Nanobody replacements against a Moraxella PIN domain

A glutamate projects from a helix of the target, a PIN domain from Moraxella, and offers its carboxylate to the CDR2 loop of the starting nanobody. Nearby lie a hydrophobic patch of leucine and tyrosine side chains, loops with accessible backbone, and a helix bearing aspartates. All structures and binding outcomes described here are computed, not measured.

Target sequence: MAYLLDTHIVLWLNYEPHKITYELEQILLNKNHKIYFSSVNIWEVAIKSKLDKLDIVGANPKGLYDDLLDGGYDELAVLSKHCIQ

Starting nanobody: QVQLVESGGGLVQAGGSLRLACIASGRTRILYLMAWFRQAPGKEREFVAAITWLAGTTYYGESVKGRFTISRDNAKNTVYLQMNRLKPEDTAVYFCAANKNRRGIDLGPEDFNFWGQGTQVTVSS

This is the structural model for those sequences.
Amino acid sequence: MAYLLDTHIVLWLNYEPHKITYELEQILLNKNHKIYFSSVNIWEVAIKSKLDKLDIVGANPKGLYDDLLDGGYDELAVLSKHCIQ
Amino acid sequence: QVQLVESGGGLVQAGGSLRLACIASGRTRILYLMAWFRQAPGKEREFVAAITWLAGTTYYGESVKGRFTISRDNAKNTVYLQMNRLKPEDTAVYFCAANKNRRGIDLGPEDFNFWGQGTQVTVSS
């Protein structure tokens, strides 16, 4: 089974881990699942950070990207035509 | 870079209790699974207990289930192992371990990235 992380889940994983439920954790831990994130997740975080005007301490697109890879998630390539839809 | 420091080991009579602590420091945001292992002389490291950094889900080795409790204090980056009804066969060096791999609950020693130096627990009869 393949899953693409929603941006709110990406934020919870890295900055608000207490919001991750047992059920979601079991999905994320299952090695038979393929868990992906995308550049859309990274861009949404960057946009929200700038619009909020308050720095999320330790939150930045580069650090988030690196932490997701370190956590064992894979980047799903997103072409420009995917973003238009 | 993550450092793990254990404390709380010692000598205790059979039937007694000890509470171990493991304090994590450094880049602790990347940690996912914290665990205790133990190694008796001449034996391989044995899984004791683990707790996830996210949901706080716990796992126990069969020989300690019902007697040991793992817990955590997120504010202190500390994991505890409460050991009750101790037996002489619980005598070992206890190691705190951690990994950053959020994919799978593999509880072998080879699946952990960071290790403490260990603390001796001795249970006398």

Numbering is sequential along each chain, with no antibody scheme applied. At the start, binder Thr52, Ala55 and Thr57 hydrogen bond to that glutamate, target Glu25. In CDR1, Arg27 and Arg29 form salt bridges with target Asp67. CDR3 makes backbone hydrogen bonds with target Leu29 and Gly71, and its Asp106 pairs with target Lys31. Each variant is built on the incumbent, the best design so far.

The first variant combines R29G, A55Y, R102K and D106S, and ranks lower than the starting design. It has no reliable pose, so its contacts are unknown. Glycine and serine cannot keep the salt bridges from binder Arg29 to target Asp67 and from binder Asp106 to target Lys31, which may contribute.

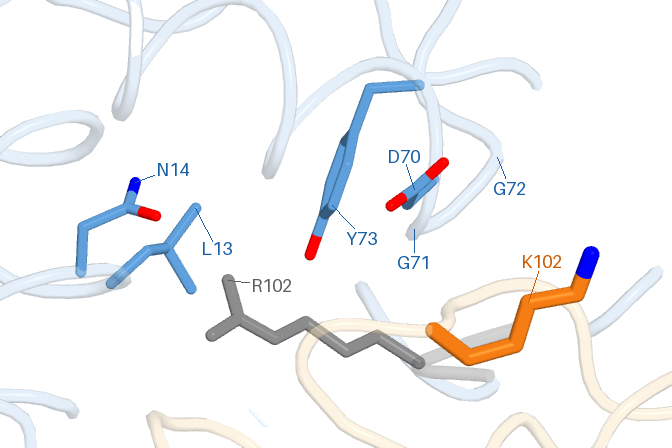
R102K near target Asp70, Gly71 and Tyr73, with the old side chain in gray, the new one in orange and target residues in blue. Only one of the repeated predictions is pictured each time, with dashes for its possible hydrogen bonds; the text counts only contacts that most of the models share.

With R29H, T57G, I105T and D106G, the nanobody is predicted to bind worse. Binder Arg29 and Asp106 are again removed, along with the threonine that bonds to target Glu25 and the isoleucine resting on target Leu29. Any of these losses could matter, but the modelled complex is too uncertain to tell.

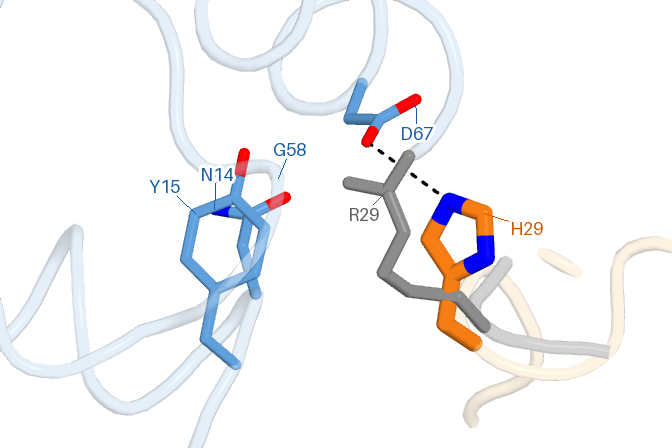
R29H with target Asn14, Tyr15 and Asp67.

R102I alone ranks about level with the incumbent and is not kept. Isoleucine preserves the backbone hydrogen bond to target Gly71 and extends the packing from target Tyr73 to Leu28 and Leu29, while binder Ala55 gains contact with target Tyr22. A positive charge therefore seems unnecessary at binder position 102.

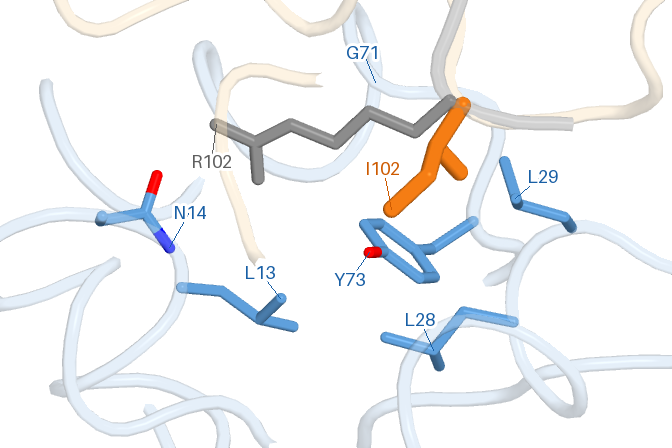
R102I beside target Leu28, Leu29, Gly71 and Tyr73.

Together, Y32F, L54M, T57E and R103P leave predicted binding about the same, and the incumbent stays. Binder Phe32 spreads over target Leu28, Leu29 and Tyr73, and binder Met54 adds contacts with target Leu13 and Glu25. However, binder positions 57, 103 and 104 lose their hydrogen bonds to target Glu25, His33 and Leu29, respectively. Added packing may be offsetting lost polar contacts.

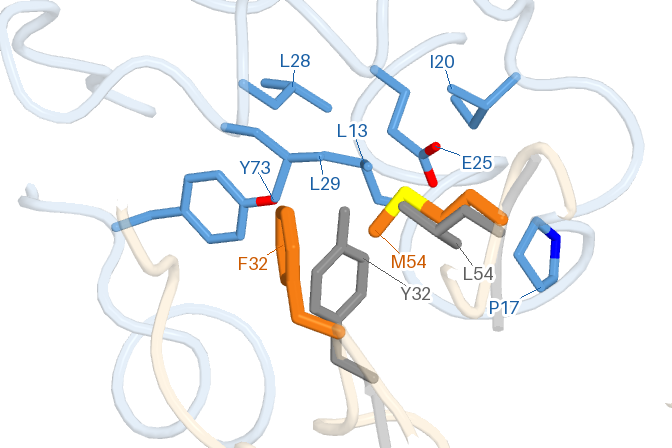
L54M and Y32F with target Leu13, Pro17, Ile20, Glu25, Leu28, Leu29 and Tyr73.

The set L54I, A55D, R102T and D106E is computed to be unfavorable. No dependable pose emerges. Binder Ala55 lies against target Glu25 in the incumbent, so an aspartate there could bring like charges together, although this variant does not isolate that effect.

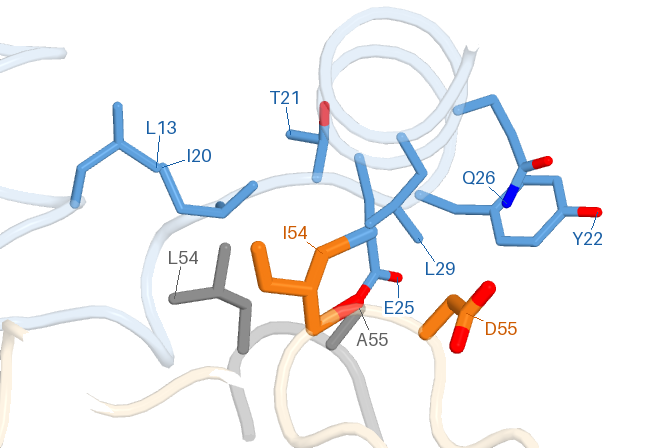
L54I and A55D near target Ile20, Tyr22 and Glu25.

N101F, in CDR3, is computed to be roughly neutral and is not carried forward. The asparagine only brushes target Gly71, whereas phenylalanine reaches target Leu28, Leu29 and Tyr73. Meanwhile, binder Leu54 loses contact with target Pro17. More hydrophobic contact on this patch does not appear to be sufficient in itself.

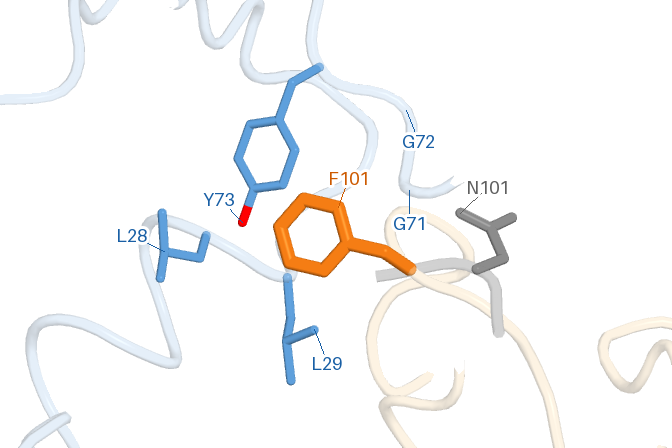
N101F with target Leu28, Leu29, Gly71 and Tyr73.

The combination G56D, Y59L, K100R and R102G is predicted to impair binding. The nanobody's placement on the target is uncertain. Binder Gly56 lies close to target Glu25, so an aspartate there again risks repulsion, and glycine at binder position 102 might loosen the stretch of CDR3 that pairs with target Gly71.

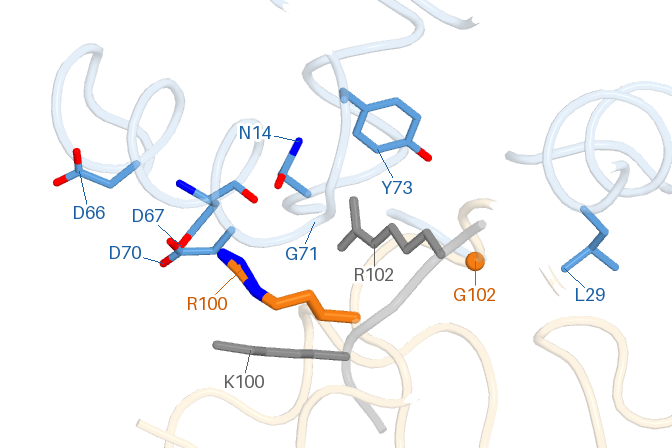
R102G and K100R near target Asp67, Asp70, Gly71 and Tyr73.

G104W makes little difference to the ranking, so the incumbent stands. The backbone hydrogen bond from binder Gly104 to target Leu29 disappears, as does the salt bridge from binder Asp106 to target Lys31, and the tryptophan merely grazes those two target residues. Neither bond seems essential in this design.

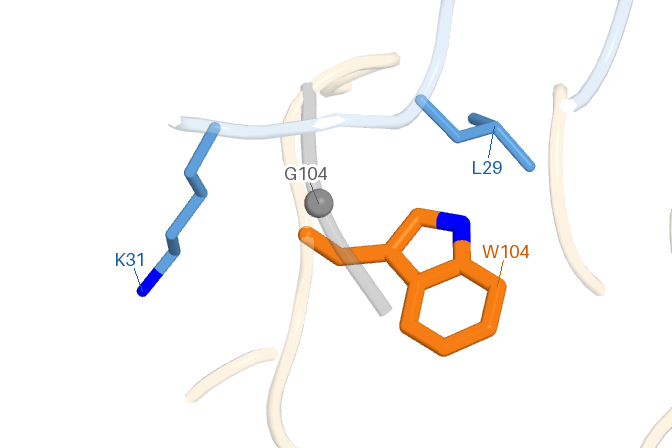
G104W beside target Leu29 and Lys31.

With Y59F, predicted binding is essentially unchanged, and the replacement is set aside. Binder Tyr59 sits at the rim of the interface, in faint contact with target Gln26 and Leu29. Phenylalanine makes no lasting contact, which suggests that the hydroxyl contributes little.

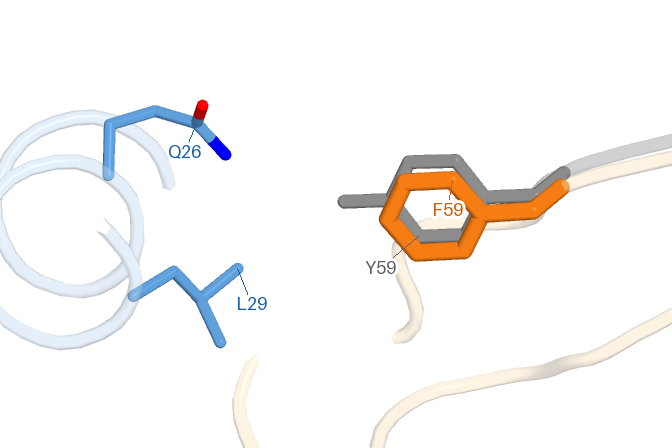
Y59F with target Gln26 and Leu29.

A variant carrying Y32D, T52S, R103P and I105G ranks lower. Its pose cannot be assigned with confidence. Binder Tyr32 and Ile105 both rest on target Leu29 in the incumbent, and exchanging them for a carboxylate and a glycine plausibly uncovers that leucine. R103P also appeared in a neutral set, so it cannot simply be blamed.

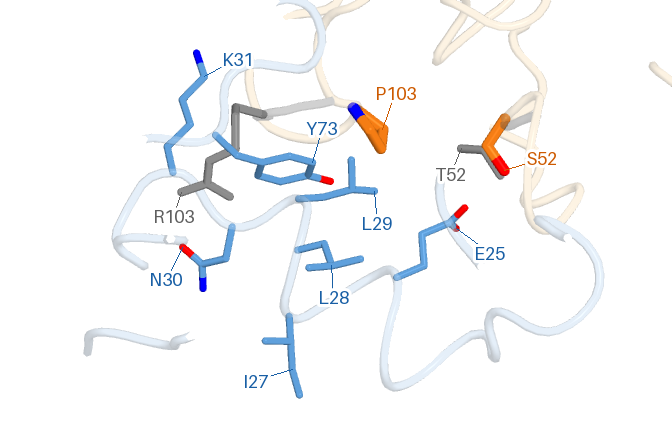
R103P and T52S, with the variant laid onto the earlier design's pose, near target Glu25, Leu28, Leu29 and Lys31.

L33W, in CDR1, is predicted to bind far better and becomes the incumbent. Binder Leu33 has no stable contact with the target, but the larger indole reaches target Leu29, which binder Ile105 no longer touches. Binder Tyr32 now lies against target Gly71 and hydrogen bonds to target Tyr73, and binder Arg29 bonds to the backbone of target Asn14. As the only replacement, the tryptophan earns the credit. It probably works both by covering the leucine and by settling neighboring residues onto the target.

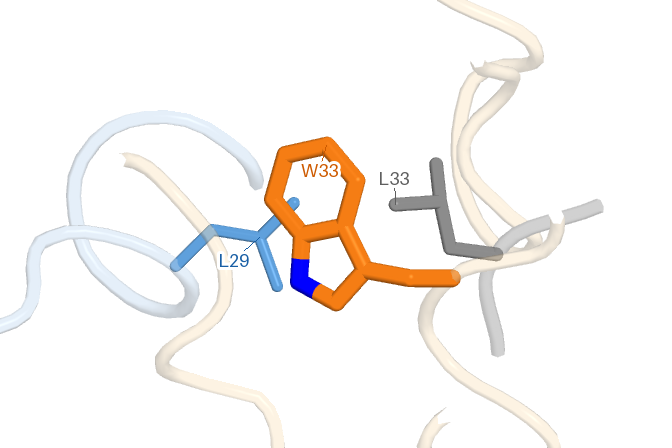
L33W beside target Leu29.

Added to that design, Y59P, N99R, R102I and N113D are predicted to improve binding, and all four are carried forward. Binder Arg102, which by now bonds to the backbone of target Leu28, His33 and Gly72, gives way to an isoleucine that lies on target Leu28, Leu29 and Tyr73 and keeps the backbone bond to Gly71. The other three new residues make no persistent target contact. Binder Thr57 gains hydrogen bonds to target Glu25 and Gln26 and contact with Leu29, while binder Arg29, Thr52 and Trp53 give up some contacts. R102I was neutral in the starting design, so the gain may depend on the new background or on indirect effects of its companions.

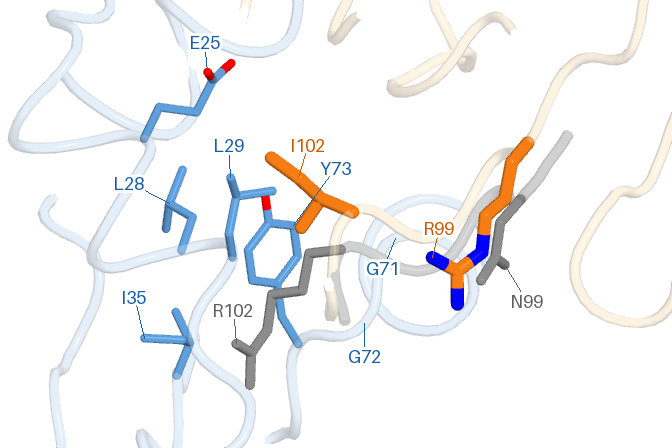
R102I and N99R with target Glu25, Leu28, Leu29, Gly71 and Tyr73.

With L54H, A55T, K100R and R103S, the design ranks far lower than the incumbent. Binder Arg103 had been donating hydrogen bonds to the backbone of target Leu28, Asn30 and His33, and serine is too short to replace it. Binder His54 keeps target Pro17 but loses Leu13 and Ile20, and binder position 100 loses its salt bridge to target Asp70. The pose shifts as well, so the cost could be spread over several positions.

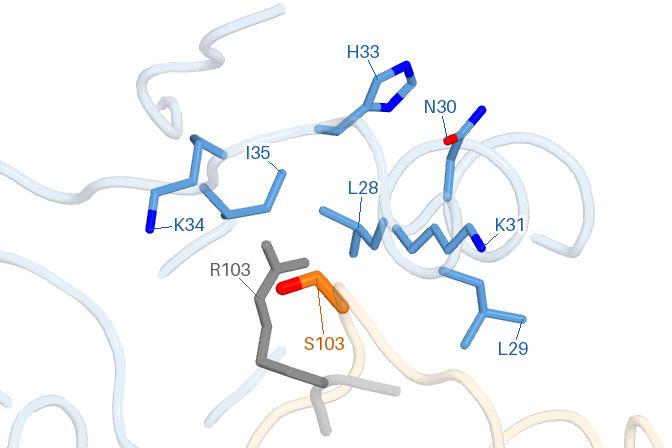
R103S near target Leu28, Asn30, His33 and Ile35.

On its own, R103I is predicted to diminish binding greatly. Isoleucine finds hydrophobic contact with target Ile35 and Tyr73, but its side chain cannot donate hydrogen bonds to the backbone carbonyls that held the guanidinium. Binder Tyr32 also loses contacts with target Gly71 and Tyr73, and a salt bridge gained between binder Arg27 and target Asp70 does not compensate. The arginine appears to anchor CDR3 in this incumbent. It was less engaged in the starting design, which may be why a set containing R103P was tolerated there.

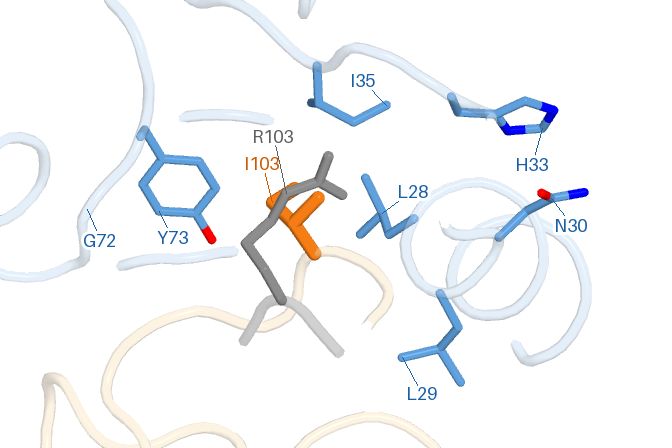
R103I with target Leu28, Asn30, His33, Ile35 and Tyr73.

R27G, L54F, T57G and K100R together are computed to be strongly unfavorable. The glycines remove the salt bridge from binder Arg27 to target Asp67 and the hydrogen bonds from binder Thr57 to target Glu25 and Gln26. In a shifted pose, binder Phe54 leaves target Leu13 and Pro17 for His18 and Glu25, and binder Arg100 fails to hold target Asp70. Losing partners for several target carboxylates at once is a likely explanation.

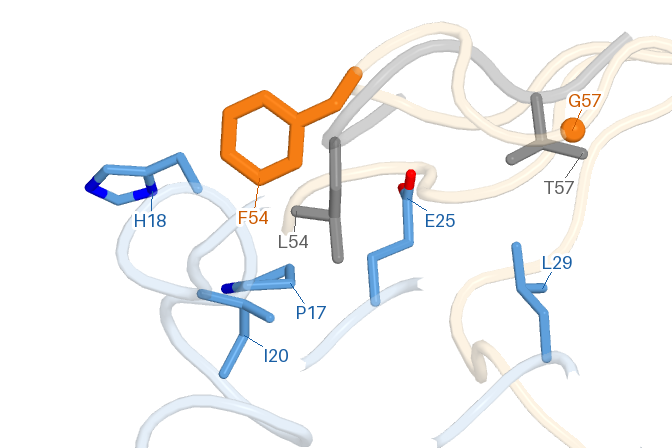
L54F and T57G, with the old binder laid onto the new pose, near target Pro17, His18, Ile20, Glu25 and Leu29.

The variant with T52V, L54S, T57N and I102V is predicted to bind much worse. Valine resembles threonine in shape but lacks its hydroxyl, and neither binder Val52 nor Asn57 bonds to target Glu25. Binder Ser54 leaves the hydrophobic surface of target Leu13, Pro17 and Ile20, while binder Val102 retains only target Tyr73. The loosening of CDR2 probably matters, though its share cannot be separated from that of CDR3.

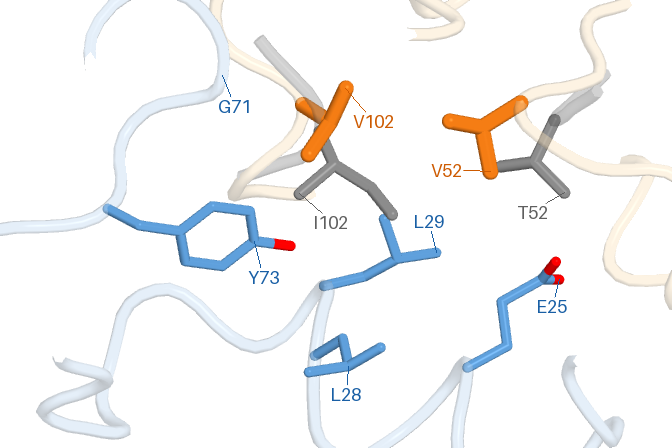
I102V and T52V with target Glu25, Leu28, Leu29, Gly71 and Tyr73.

Combining R29N, L54D, A55I and N101W is predicted to impair binding severely. Binder Trp101 spreads over target Asn14, Asp67, Gly71 and Tyr73, but the pose moves and binder positions 54 and 55 come away from the target. The salt bridges from binder Arg29 to target Asp55 and Asp67 vanish, as does that from binder Arg27 to target Asp67. One broadly packed aromatic apparently cannot make up for losses in both CDR1 and CDR2.

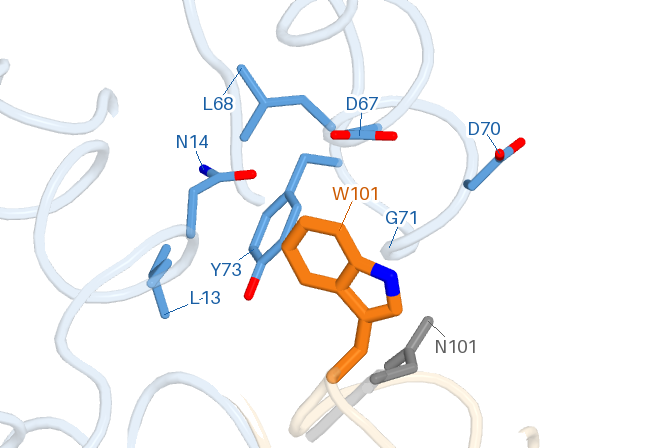
N101W, with the old binder laid onto the new pose, beside target Asn14, Asp67, Gly71 and Tyr73.

With I30L, Y32K, M34S and L107F, the nanobody ranks higher and becomes the incumbent. Binder Leu30 rests against target Asp67, which the isoleucine only skimmed, and binder Arg29 gains contact with target Tyr15. Binder Lys32 gives up the tyrosine's packing and its hydrogen bond to target Tyr73, and binder Ser34 and Phe107 have no steady partner on the target. The contacts do not readily explain the gain, and no single replacement can be credited.

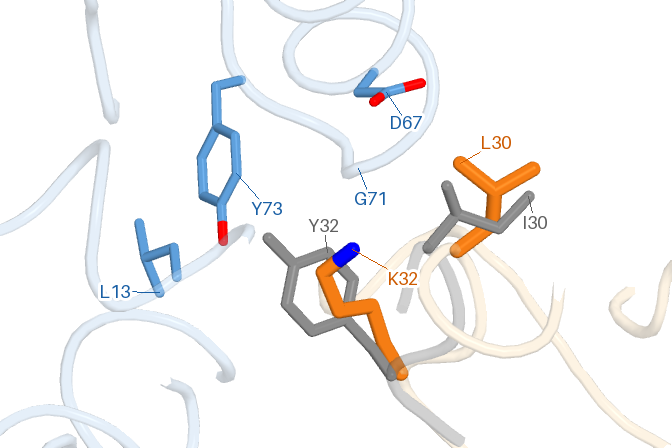
Y32K and I30L with target Leu13, Asp67, Gly71 and Tyr73.

This variant is the best overall. It carries I30L, Y32K, L33W, M34S, Y59P, N99R, R102I, L107F and N113D, has a confidently modelled interface, and is predicted to bind far better than the start.

Final nanobody: QVQLVESGGGLVQAGGSLRLACIASGRTRLLKWSAWFRQAPGKEREFVAAITWLAGTTPYGESVKGRFTISRDNAKNTVYLQMNRLKPEDTAVYFCAARKNIRGIDFGPEDFDFWGQGTQVTVSS

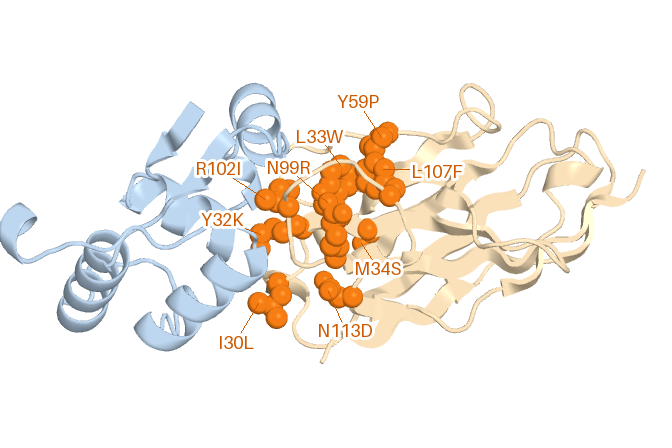
The whole final complex, with the target in pale blue, the binder in pale orange and the side chains that differ from the start as orange spheres.

The predictions favor a binder that covers target Leu29 and supplies partners for the polar groups around it. The clearest evidence, from single replacements, is for tryptophan at binder position 33, lying on that leucine, and arginine at binder position 103, bonding to the backbone of target Leu28, Asn30 and His33. Binder position 102 pairs with target Gly71 through its backbone and accepts isoleucine or arginine.

Evidence from combined replacements is less direct. It favors threonines at binder positions 52 and 57 and a small alanine at 55 around target Glu25, with leucine at binder position 54 on target Pro17 and Ile20. It also favors arginines at binder positions 27 and 29 facing target Asp67, and lysine at binder position 100 facing target Asp70. The predictions argue against aspartate at binder positions 54 to 56, against stripping the target's carboxylates of their partners, and against trading the hydrogen bonds of binder Arg103 for hydrophobic contact once they are fully formed.